# Reshaping a nanobody against a Nocardia DUF2277 protein

Our target was a DUF2277 domain-containing protein from Nocardia.

Target sequence: MGSNITLLRGLEPRATDQEIFAAAQEYVRKVGGLTGLSYVTKPAFDKAVAAVAEATTTLLAELPDHPIAATAEPPLRRSGDLV

Starting nanobody, numbered sequentially along the chain: QVQLVESGGGLVQAGDSLRLSCAASGRTDGVRTMAWFRQAPGKEREFVAAIIWELGSTYYADSVRGRFTISKDNAKNTVNLRMNSLKSEDTAIYYCAAGRSFLAEKAMDPNSIAYWGQGTQVTVSS

Modelled complex:
């Protein structure tokens, strides 16, 4: 249902490292065609996730603060399943 | 704003094991990597091991790979270095380090470190 690849700018409170990592992991899994990780694939996966998370953190820090409605909250905030 | 306090250093014999700990306190929400560096007398501070906090990924200098293990304790905001098969060449002041980048190469570069601990002496006699 909800994707972790979603609007993270303008959230209150601000997007957490966990939310940024959830989006980065979803992206890397999709483009890498990864349904699970192995000894062989995990190092490449981790490096890619770290790089995407770094770029995403930089983007959110450098964009102007912009009040964007929080009606599309990240799945981790909406479901409560992870509380 | 982040304080790093190392413990566990001491004098040991070659072949022994030792465990170092580093407790982080203060505003730690921007700390994304933790690492150990060391500095022997007359030498530059060198990278030993790093861990990416959110991923748990670990990285090691070639000189310690297979002998040292970095690990974390999320509940205590603590990183540990278990040092096995110690050699006299491991004698140094060991520094805890914390970085704001998620990238391993930044955690391995002393110029990219945001916070340093005071250091703890490890002396390995032969």
């Amino acid at each position: 249902m909800g994707s972790n690849i979603t609007l993270l700018r303008g959230l209150e409170p601000r997007a957490t490292d966990q939310e940024i990592f959830a989006a980065a992991q979803e992206y890397v899994r999709k483009v890498g065609g990864l349904t699970g990780l192995s000894y062989v694939t995990k190092p490449a996966f981790d490096k890619a996730v770290a790089a995407v998370a770094e770029a995403t953190t930089t983007l959110l820090a450098e964009l102007p603060d912009h009040p964007i409605a929080a009606t599309a909250e990240p799945p981790l905030r909406r479901s409560g399943d992870l509380v | 704003q982040v304080q790093l306090v190392e413990s566990g250093g001491g004098l040991v014999q070659a072949g022994d094991s030792l465990r170092l700990s580093c407790a982080a306190s203060g505003r730690t929400d921007g700390v994304r990597t933790m690492a150990w560096f060391r500095q022997a007398p007359g030498k530059e501070r060198e990278f030993v091991a790093a861990i990416i906090w959110e991923l748990g990924s670990t990285y090691y200098a070639d000189s310690v790979r297979g002998r040292f293990t970095i690990s974390k304790d999320n509940a205590k905001n603590t990183v540990n270095l278990r040092m096995n098969s110690l050699k006299s060449e491991d004698t140094a002041i060991y520094y805890c380090a914390a970085g704001r980048s998620f990238l391993a190469e930044k955690a391995m570069d002393p110029n990219s470190i945001a916070y340093w601990g005071q250091g703890t002496q490890v002396t390995v006699s032969s």

Every structure and every effect on binding described here was computed, not measured.

## Step 1: serine 101 to histidine, leucine 103 to phenylalanine

We began in the binder's CDR3 loop, where Ser101 hydrogen-bonded to the target's Glu54 and Leu103 lay against target Ala51 and Glu54. With histidine and phenylalanine there, predicted binding was reduced, and the starting design remained the current lead. His101 kept the hydrogen bond, and Phe103 also reached target Ala50, so the contacts offered no clear explanation.

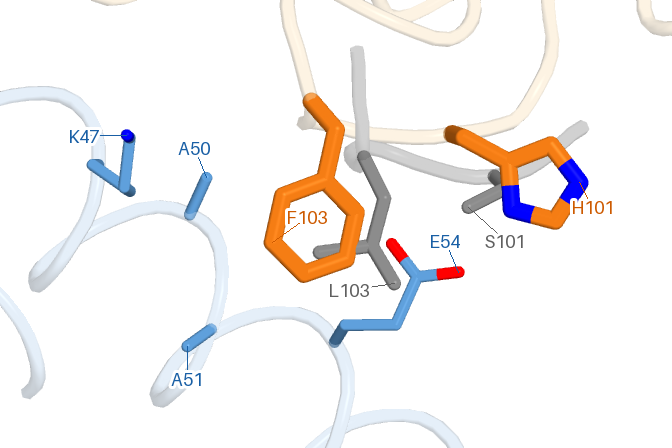
Serine 101 to histidine and leucine 103 to phenylalanine near target Ala50, Ala51 and Glu54, with old side chains gray, new ones orange and target residues blue. Throughout, dashed lines are the polar contacts of just the one model drawn; the discussion ignores those that don't recur across predictions.

## Step 2: glutamate 54 to isoleucine

Now, the binder had a Glu54 of its own, in CDR2, which hydrogen-bonded to target Gln18 and touched Phe21. Isoleucine improved predicted binding, making this the current lead. It gave up the hydrogen bond but touched target Asp17, Gln18 and Phe21, while binder Leu55 lost contact with target Val49. A greasy side chain probably suited the aromatic ring better, and it removed a negative charge near Asp17.

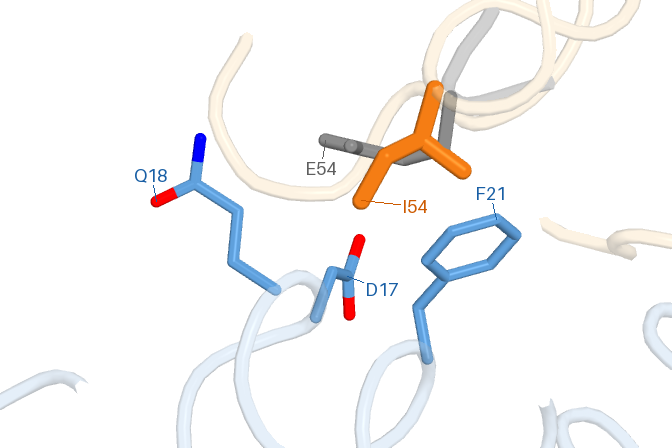
Glutamate 54 to isoleucine, with target Asp17, Gln18 and Phe21.

## Step 3: arginine 32 to serine, leucine 103 to asparagine

Arg32, in the binder's CDR1, formed a salt bridge with target Asp17, and Leu103 now rested on target Ala50 and Glu54. These replacements were predicted to destabilize the complex severely, and were dropped. No reliable binding arrangement emerged; losing the charge, the nonpolar contact or both could have been responsible.

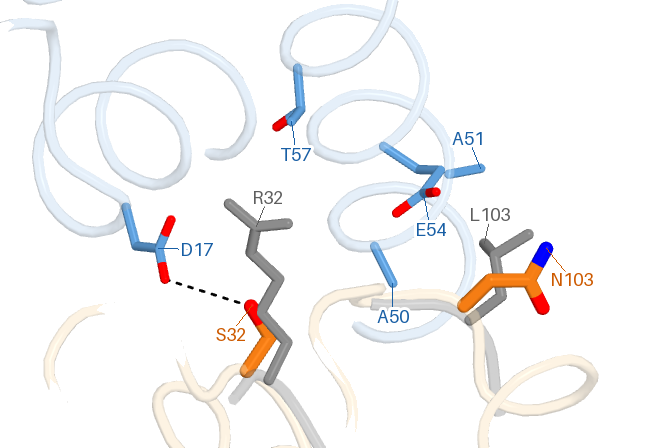
Arginine 32 to serine and leucine 103 to asparagine, with target Asp17, Ala50 and Glu54.

## Step 4: isoleucine 54 to methionine, serine 101 to isoleucine

Binder Ile54 covered target Asp17, Gln18 and Phe21, while Ser101 supplied its hydrogen bond to target Glu54. The variant was predicted to bind more weakly, so the current lead stood. Met54 missed Asp17, and Ile101 touched the glutamate without bonding to it. Either loss might have mattered.

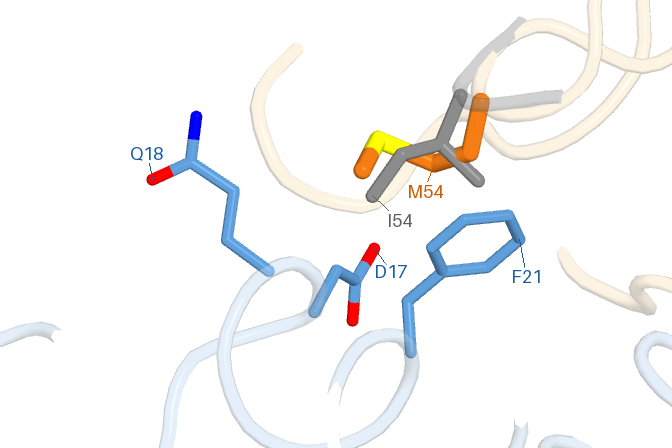
Isoleucine 54 to methionine, with target Asp17, Gln18 and Phe21.

## Step 5: threonine 33 to serine, leucine 55 to isoleucine, arginine 100 to lysine

Of these binder residues, only Leu55 in CDR2 steadily touched the target, at Phe21 and Asp46. The combination was expected to help, and it became the current lead. Ile55 added target Val49 and Ala50, while Ser33 and Lys100 made no lasting contact. Binder Ser57 now leaned on Asp46 instead of hydrogen-bonding to it. A better nonpolar fit at 55 was plausible, but no replacement was tested alone.

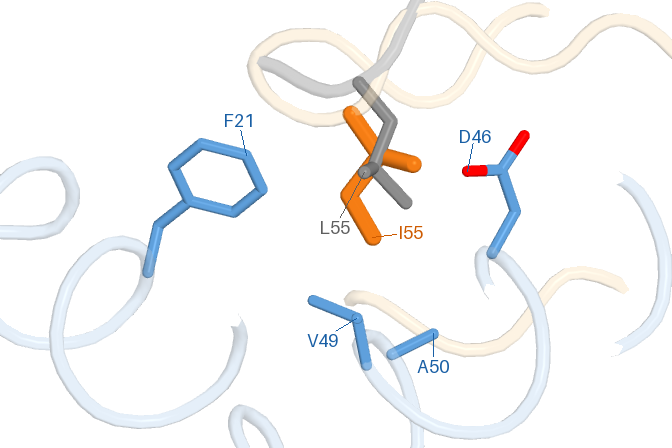
Leucine 55 to isoleucine, with target Phe21, Asp46, Val49 and Ala50.

## Step 6: serine 101 to aspartate, leucine 103 to tyrosine

Back in CDR3, Ser101 bonded to target Glu54, and Leu103 met that residue and Ala50. Predicted binding fell sharply, and we kept neither replacement. The complex could not be modelled with confidence. Aspartate might have repelled the target's glutamate, though tyrosine's bulk was also a suspect.

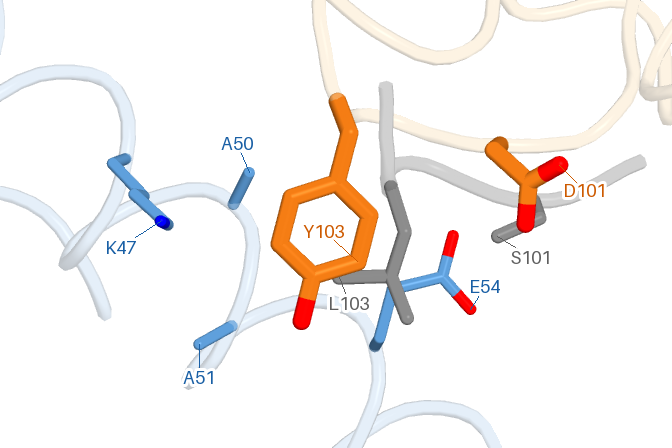
Serine 101 to aspartate and leucine 103 to tyrosine, with target Ala50, Ala51 and Glu54.

## Step 7: glycine 30 to asparagine

Gly30, in the binder's CDR1, had no regular partner on the target. Asparagine left predicted binding essentially unchanged and was not carried forward. It found no partner either, which probably explained the indifference.

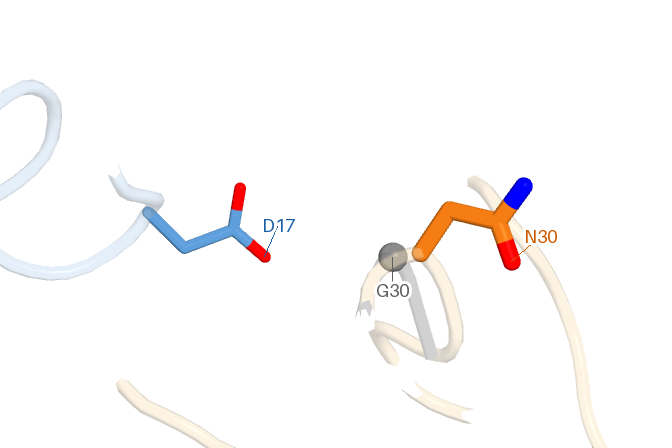
Glycine 30 to asparagine, with target Asp17.

## Step 8: serine 57 to asparagine

Binder Ser57 sat against target Asp46. Asparagine was predicted to be harmless but no real gain, so serine stayed. Asn57 hydrogen-bonded to Asp46, binder Phe102 and Leu103 picked up target Phe21 and Ala51, and Ile55 lost target Ala50. So an extra hydrogen bond, you see, did not guarantee progress.

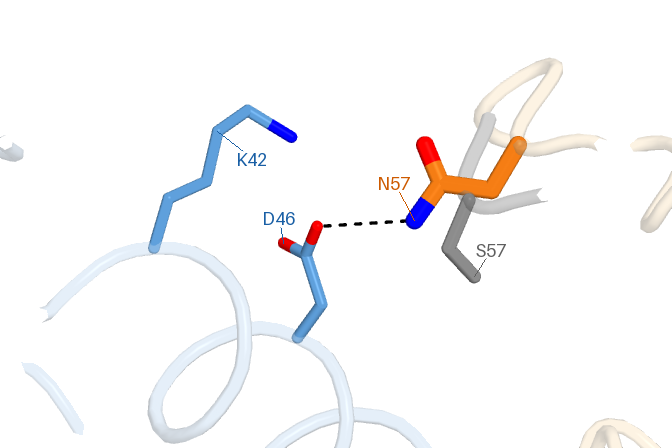
Serine 57 to asparagine, with target Lys42 and Asp46.

## Step 9: serine 57 to glutamate, phenylalanine 102 to histidine

This step paired Ser57, beside target Asp46, with CDR3's Phe102, which touched target Asp17, Ala50 and Ala53 and made a backbone hydrogen bond to target Glu54. The design was predicted to bind far more weakly and was set aside. Glu57 formed a salt bridge with target Lys42 but crowded the like-charged Asp46. His102 kept the backbone bond, reached target Phe21 and hydrogen-bonded to target Thr57, yet both it and Ile55 lost Ala50. Repulsion or poorer nonpolar contact might have outweighed the gains.

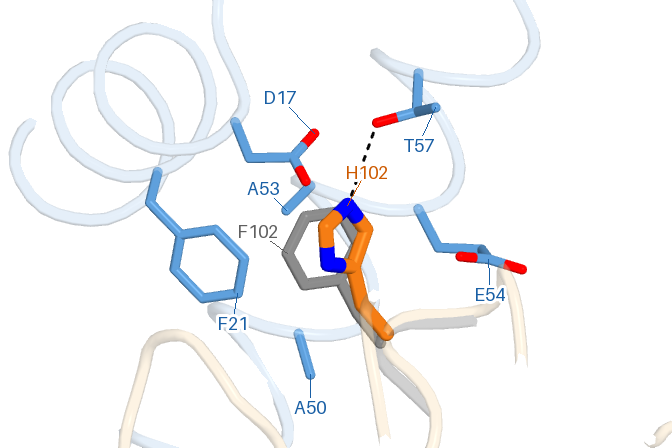
Phenylalanine 102 to histidine, with target Asp17, Phe21, Ala50, Ala53, Glu54 and Thr57.

## Step 10: serine 101 to alanine

Here the binder lost just the hydroxyl that bonded to target Glu54. That was predicted to be very harmful, and serine was retained. Ala101 only grazed the glutamate, although Leu103 gained target Ala51. The hydrogen bond therefore seemed important.

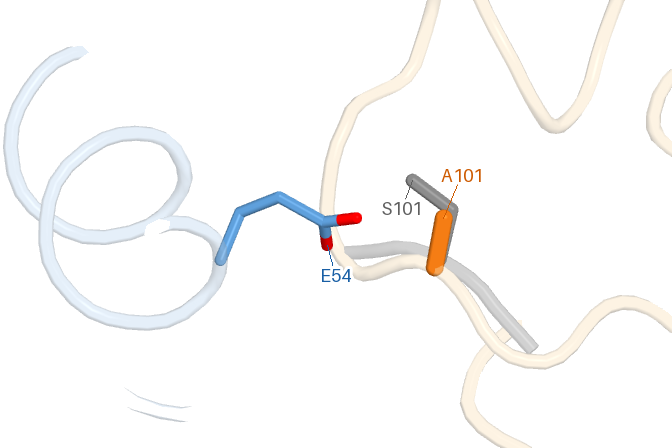
Serine 101 to alanine, with target Glu54.

## Step 11: isoleucine 54 to asparagine, leucine 103 to glutamine

Amides replaced binder Ile54, on target Asp17, Gln18 and Phe21, and Leu103, on target Ala50 and Glu54. Predicted binding was greatly reduced, leaving the current lead in place. Asn54 held only Phe21, while Gln103 kept leucine's partners. One or both sites probably preferred hydrocarbon to a polar group.

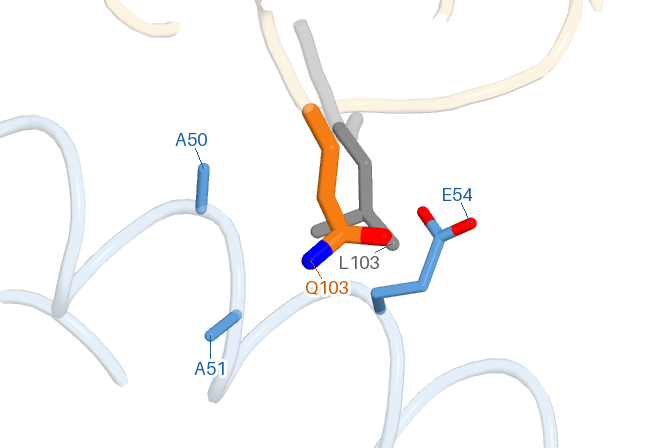
Leucine 103 to glutamine, with target Ala50, Ala51 and Glu54.

## Step 12: arginine 32 to tyrosine, phenylalanine 102 to leucine

Both binder residues touched target Asp17, Arg32 through its salt bridge and Phe102 alongside Ala50, Ala53 and Glu54. The pair was expected to hurt badly and went no further. With no trustworthy model of the complex, we could not separate the missing charge from the missing ring at 102.

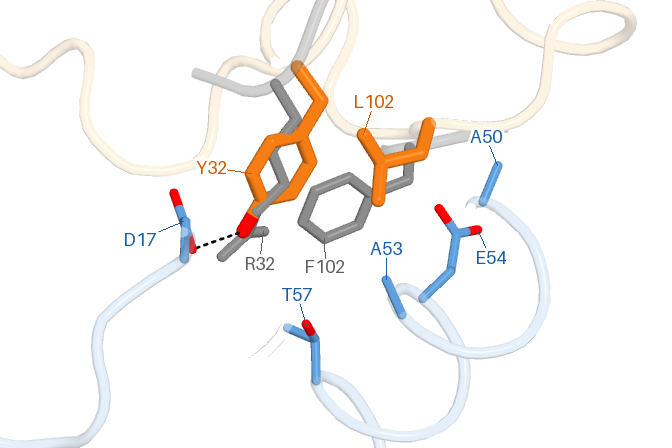
Arginine 32 to tyrosine and phenylalanine 102 to leucine, with target Asp17, Ala50 and Ala53.

## Step 13: arginine 32 to asparagine, phenylalanine 102 to histidine

The same salt-bridging arginine and neighboring phenylalanine now gave way to polar residues. Much weaker binding was predicted, and the current lead held. The binder's placement was again uncertain. His102 had still allowed a defined complex in step 9, hinting that the charge at 32 helped anchor the binder.

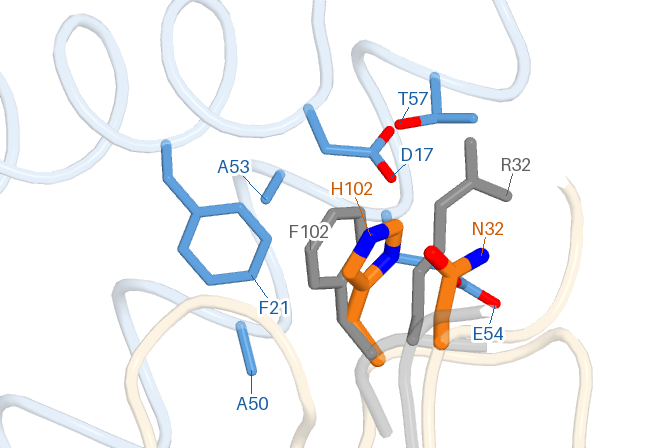
Arginine 32 to asparagine and phenylalanine 102 to histidine, with target Asp17, Ala50 and Ala53.

## Step 14: serine 101 to asparagine

What about another donor for binder Ser101's hydrogen bond to target Glu54? Asparagine was predicted to destabilize the complex strongly, so it was discarded. Yet it made the bond. Binder Phe102 gained target Phe21, Leu103 gained Ala51, and Ile55 lost Ala50, but those shifts had been tolerated in step 8. The contacts left this unexplained; perhaps serine's exact geometry mattered.

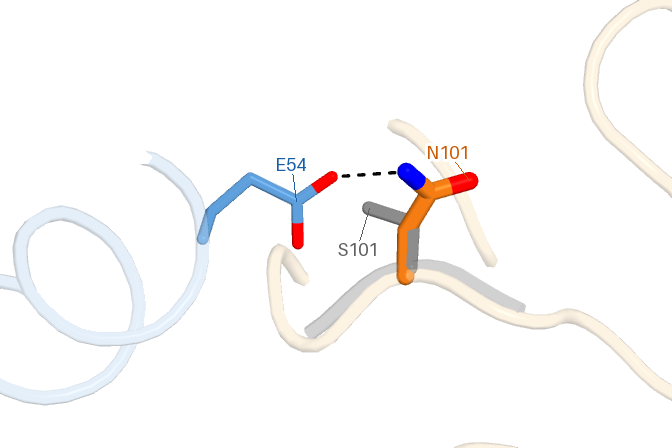
Serine 101 to asparagine, with target Glu54.

## Step 15: phenylalanine 102 to tyrosine, leucine 103 to proline, lysine 106 to isoleucine

In CDR3, Phe102 and Leu103 shared target Ala50 and Glu54, while Lys106 just brushed that glutamate. Together, the replacements cut predicted binding drastically and were rejected. No convincing docking was found. Proline might have distorted the loop, but the other changes could not be excluded.

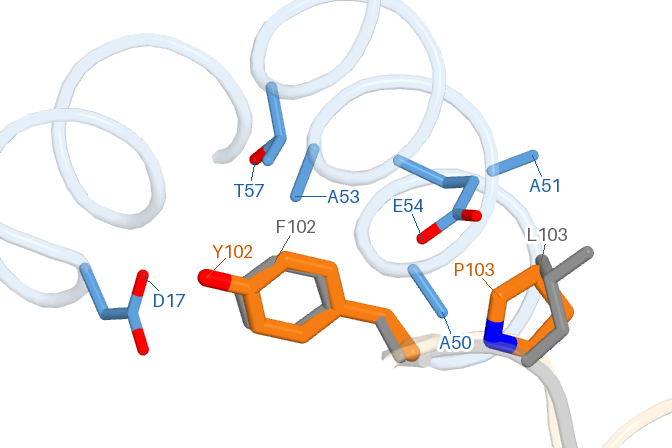
Phenylalanine 102 to tyrosine and leucine 103 to proline, with target Asp17, Ala50, Ala53 and Glu54.

## Step 16: serine 101 to proline

Proline next replaced the binder's serine that bonded to target Glu54. This was expected to hurt considerably, and the current lead was kept. Pro101 hardly reached the glutamate. Binder Phe102 and Leu103 gained target Phe21 and Ala51, but Ile55 and Ser57 left target Asp46, and Ile55 also left Ala50. The lost bond and a constrained backbone might both have contributed.

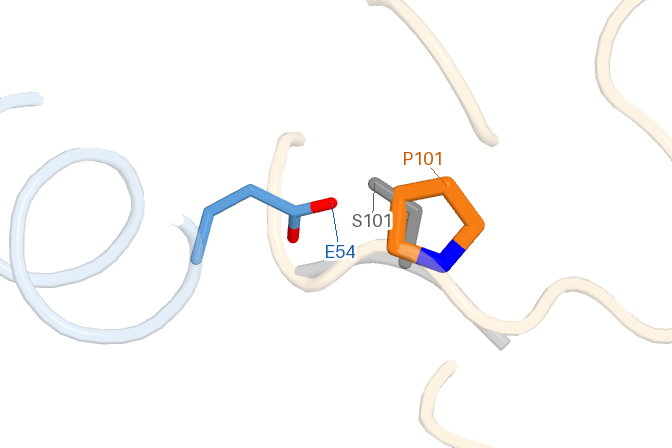
Serine 101 to proline, with target Glu54.

## Step 17: arginine 32 to lysine, isoleucine 54 to leucine

Binder Arg32 paired with target Asp17, and Ile54 spanned target Asp17, Gln18 and Phe21. The new design was predicted to bind more tightly and took over as the current lead. Lys32 preserved the salt bridge, and Leu54 had the same partners as isoleucine. A subtler fit might have helped, but the contacts did not show how, or at which position.

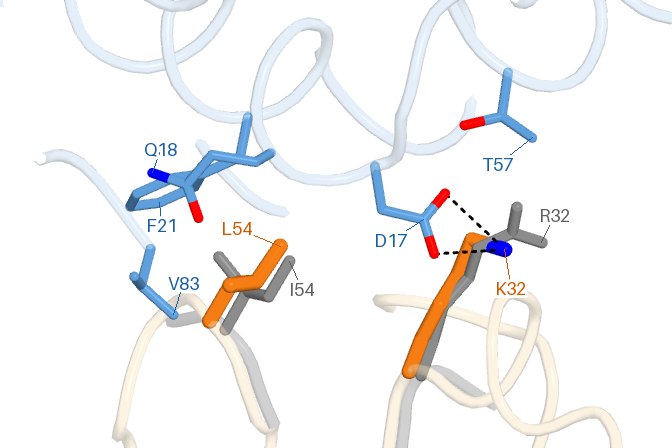
Arginine 32 to lysine and isoleucine 54 to leucine, with target Asp17, Gln18 and Phe21.

## Step 18: isoleucine 55 to tyrosine, leucine 103 to arginine

Binder Ile55 nestled among target Phe21, Asp46, Val49 and Ala50, while Leu103 touched Ala50 and Glu54. Predicted binding suffered heavily, so neither replacement survived. Tyr55 kept only Phe21 and hydrogen-bonded to target Gln25, Arg103 shifted from Ala50 to Ala51, and Ser57 lost Asp46. Binder Lys106 gained a salt bridge to target Glu54, and Phe102 reached Phe21, but these apparently could not offset the disrupted fit.

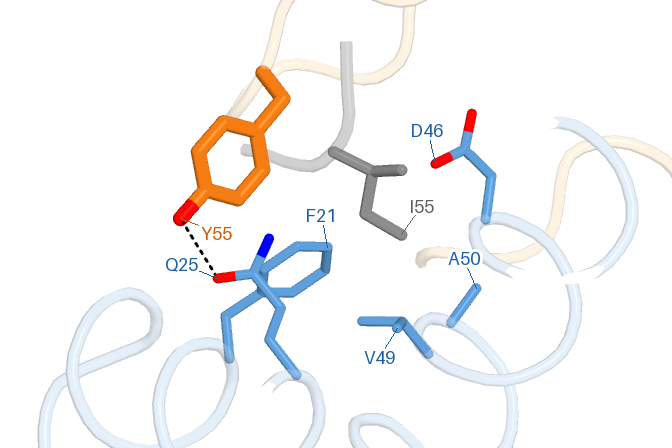
Isoleucine 55 to tyrosine, with target Phe21, Gln25, Asp46, Val49 and Ala50.

## Step 19: leucine 54 to aspartate

Binder Leu54 lay across target Asp17, Gln18 and Phe21. Aspartate was predicted to be harmful, and leucine stayed. Asp54 still touched Gln18 and Phe21 but put a negative charge near Asp17, a likely repulsion that echoed the original glutamate.

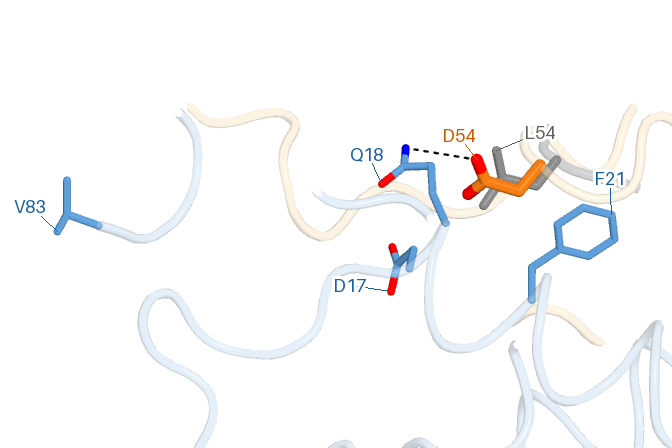
Leucine 54 to aspartate, with target Asp17, Gln18 and Phe21.

## The resulting design and what the target wanted

The best design came from step 17, with a confidently modelled interface and far better predicted binding than the start. It carried Lys32, Ser33, Leu54, Ile55 and Lys100.

Final sequence: QVQLVESGGGLVQAGDSLRLSCAASGRTDGVKSMAWFRQAPGKEREFVAAIIWLIGSTYYADSVRGRFTISKDNAKNTVNLRMNSLKSEDTAIYYCAAGKSFLAEKAMDPNSIAYWGQGTQVTVSS

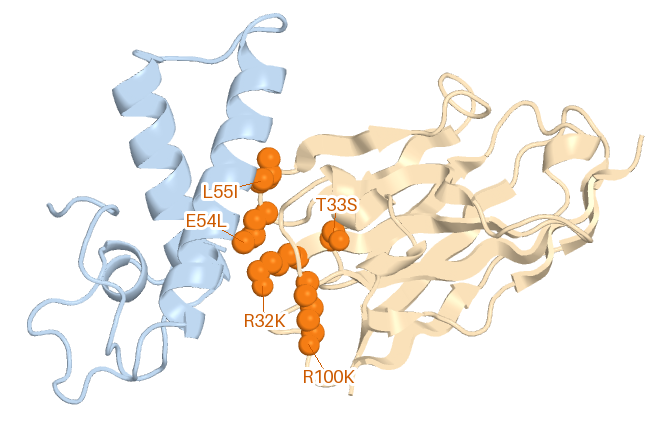
The final complex, with the target pale blue, the binder pale orange and side chains that differ from the start as orange spheres.

So, what did the predictions favor on this helical surface? They favored a positive side chain at binder position 32, facing target Asp17, and branched hydrocarbons at 54 and 55, around target Phe21, with 55 extending to Val49 and Ala50. At 57, neutral serine or asparagine suited target Asp46.

In CDR3, they favored serine at 101, hydrogen-bonded to target Glu54; even an asparagine that kept the bond was no substitute. Phe102 and Leu103, over the target's alanines, were never bettered, although they were only replaced alongside other residues.

The predictions argued against acidic side chains beside the target's own acids, against removing the charge at 32, and against trading snug nonpolar contacts for new polar bonds.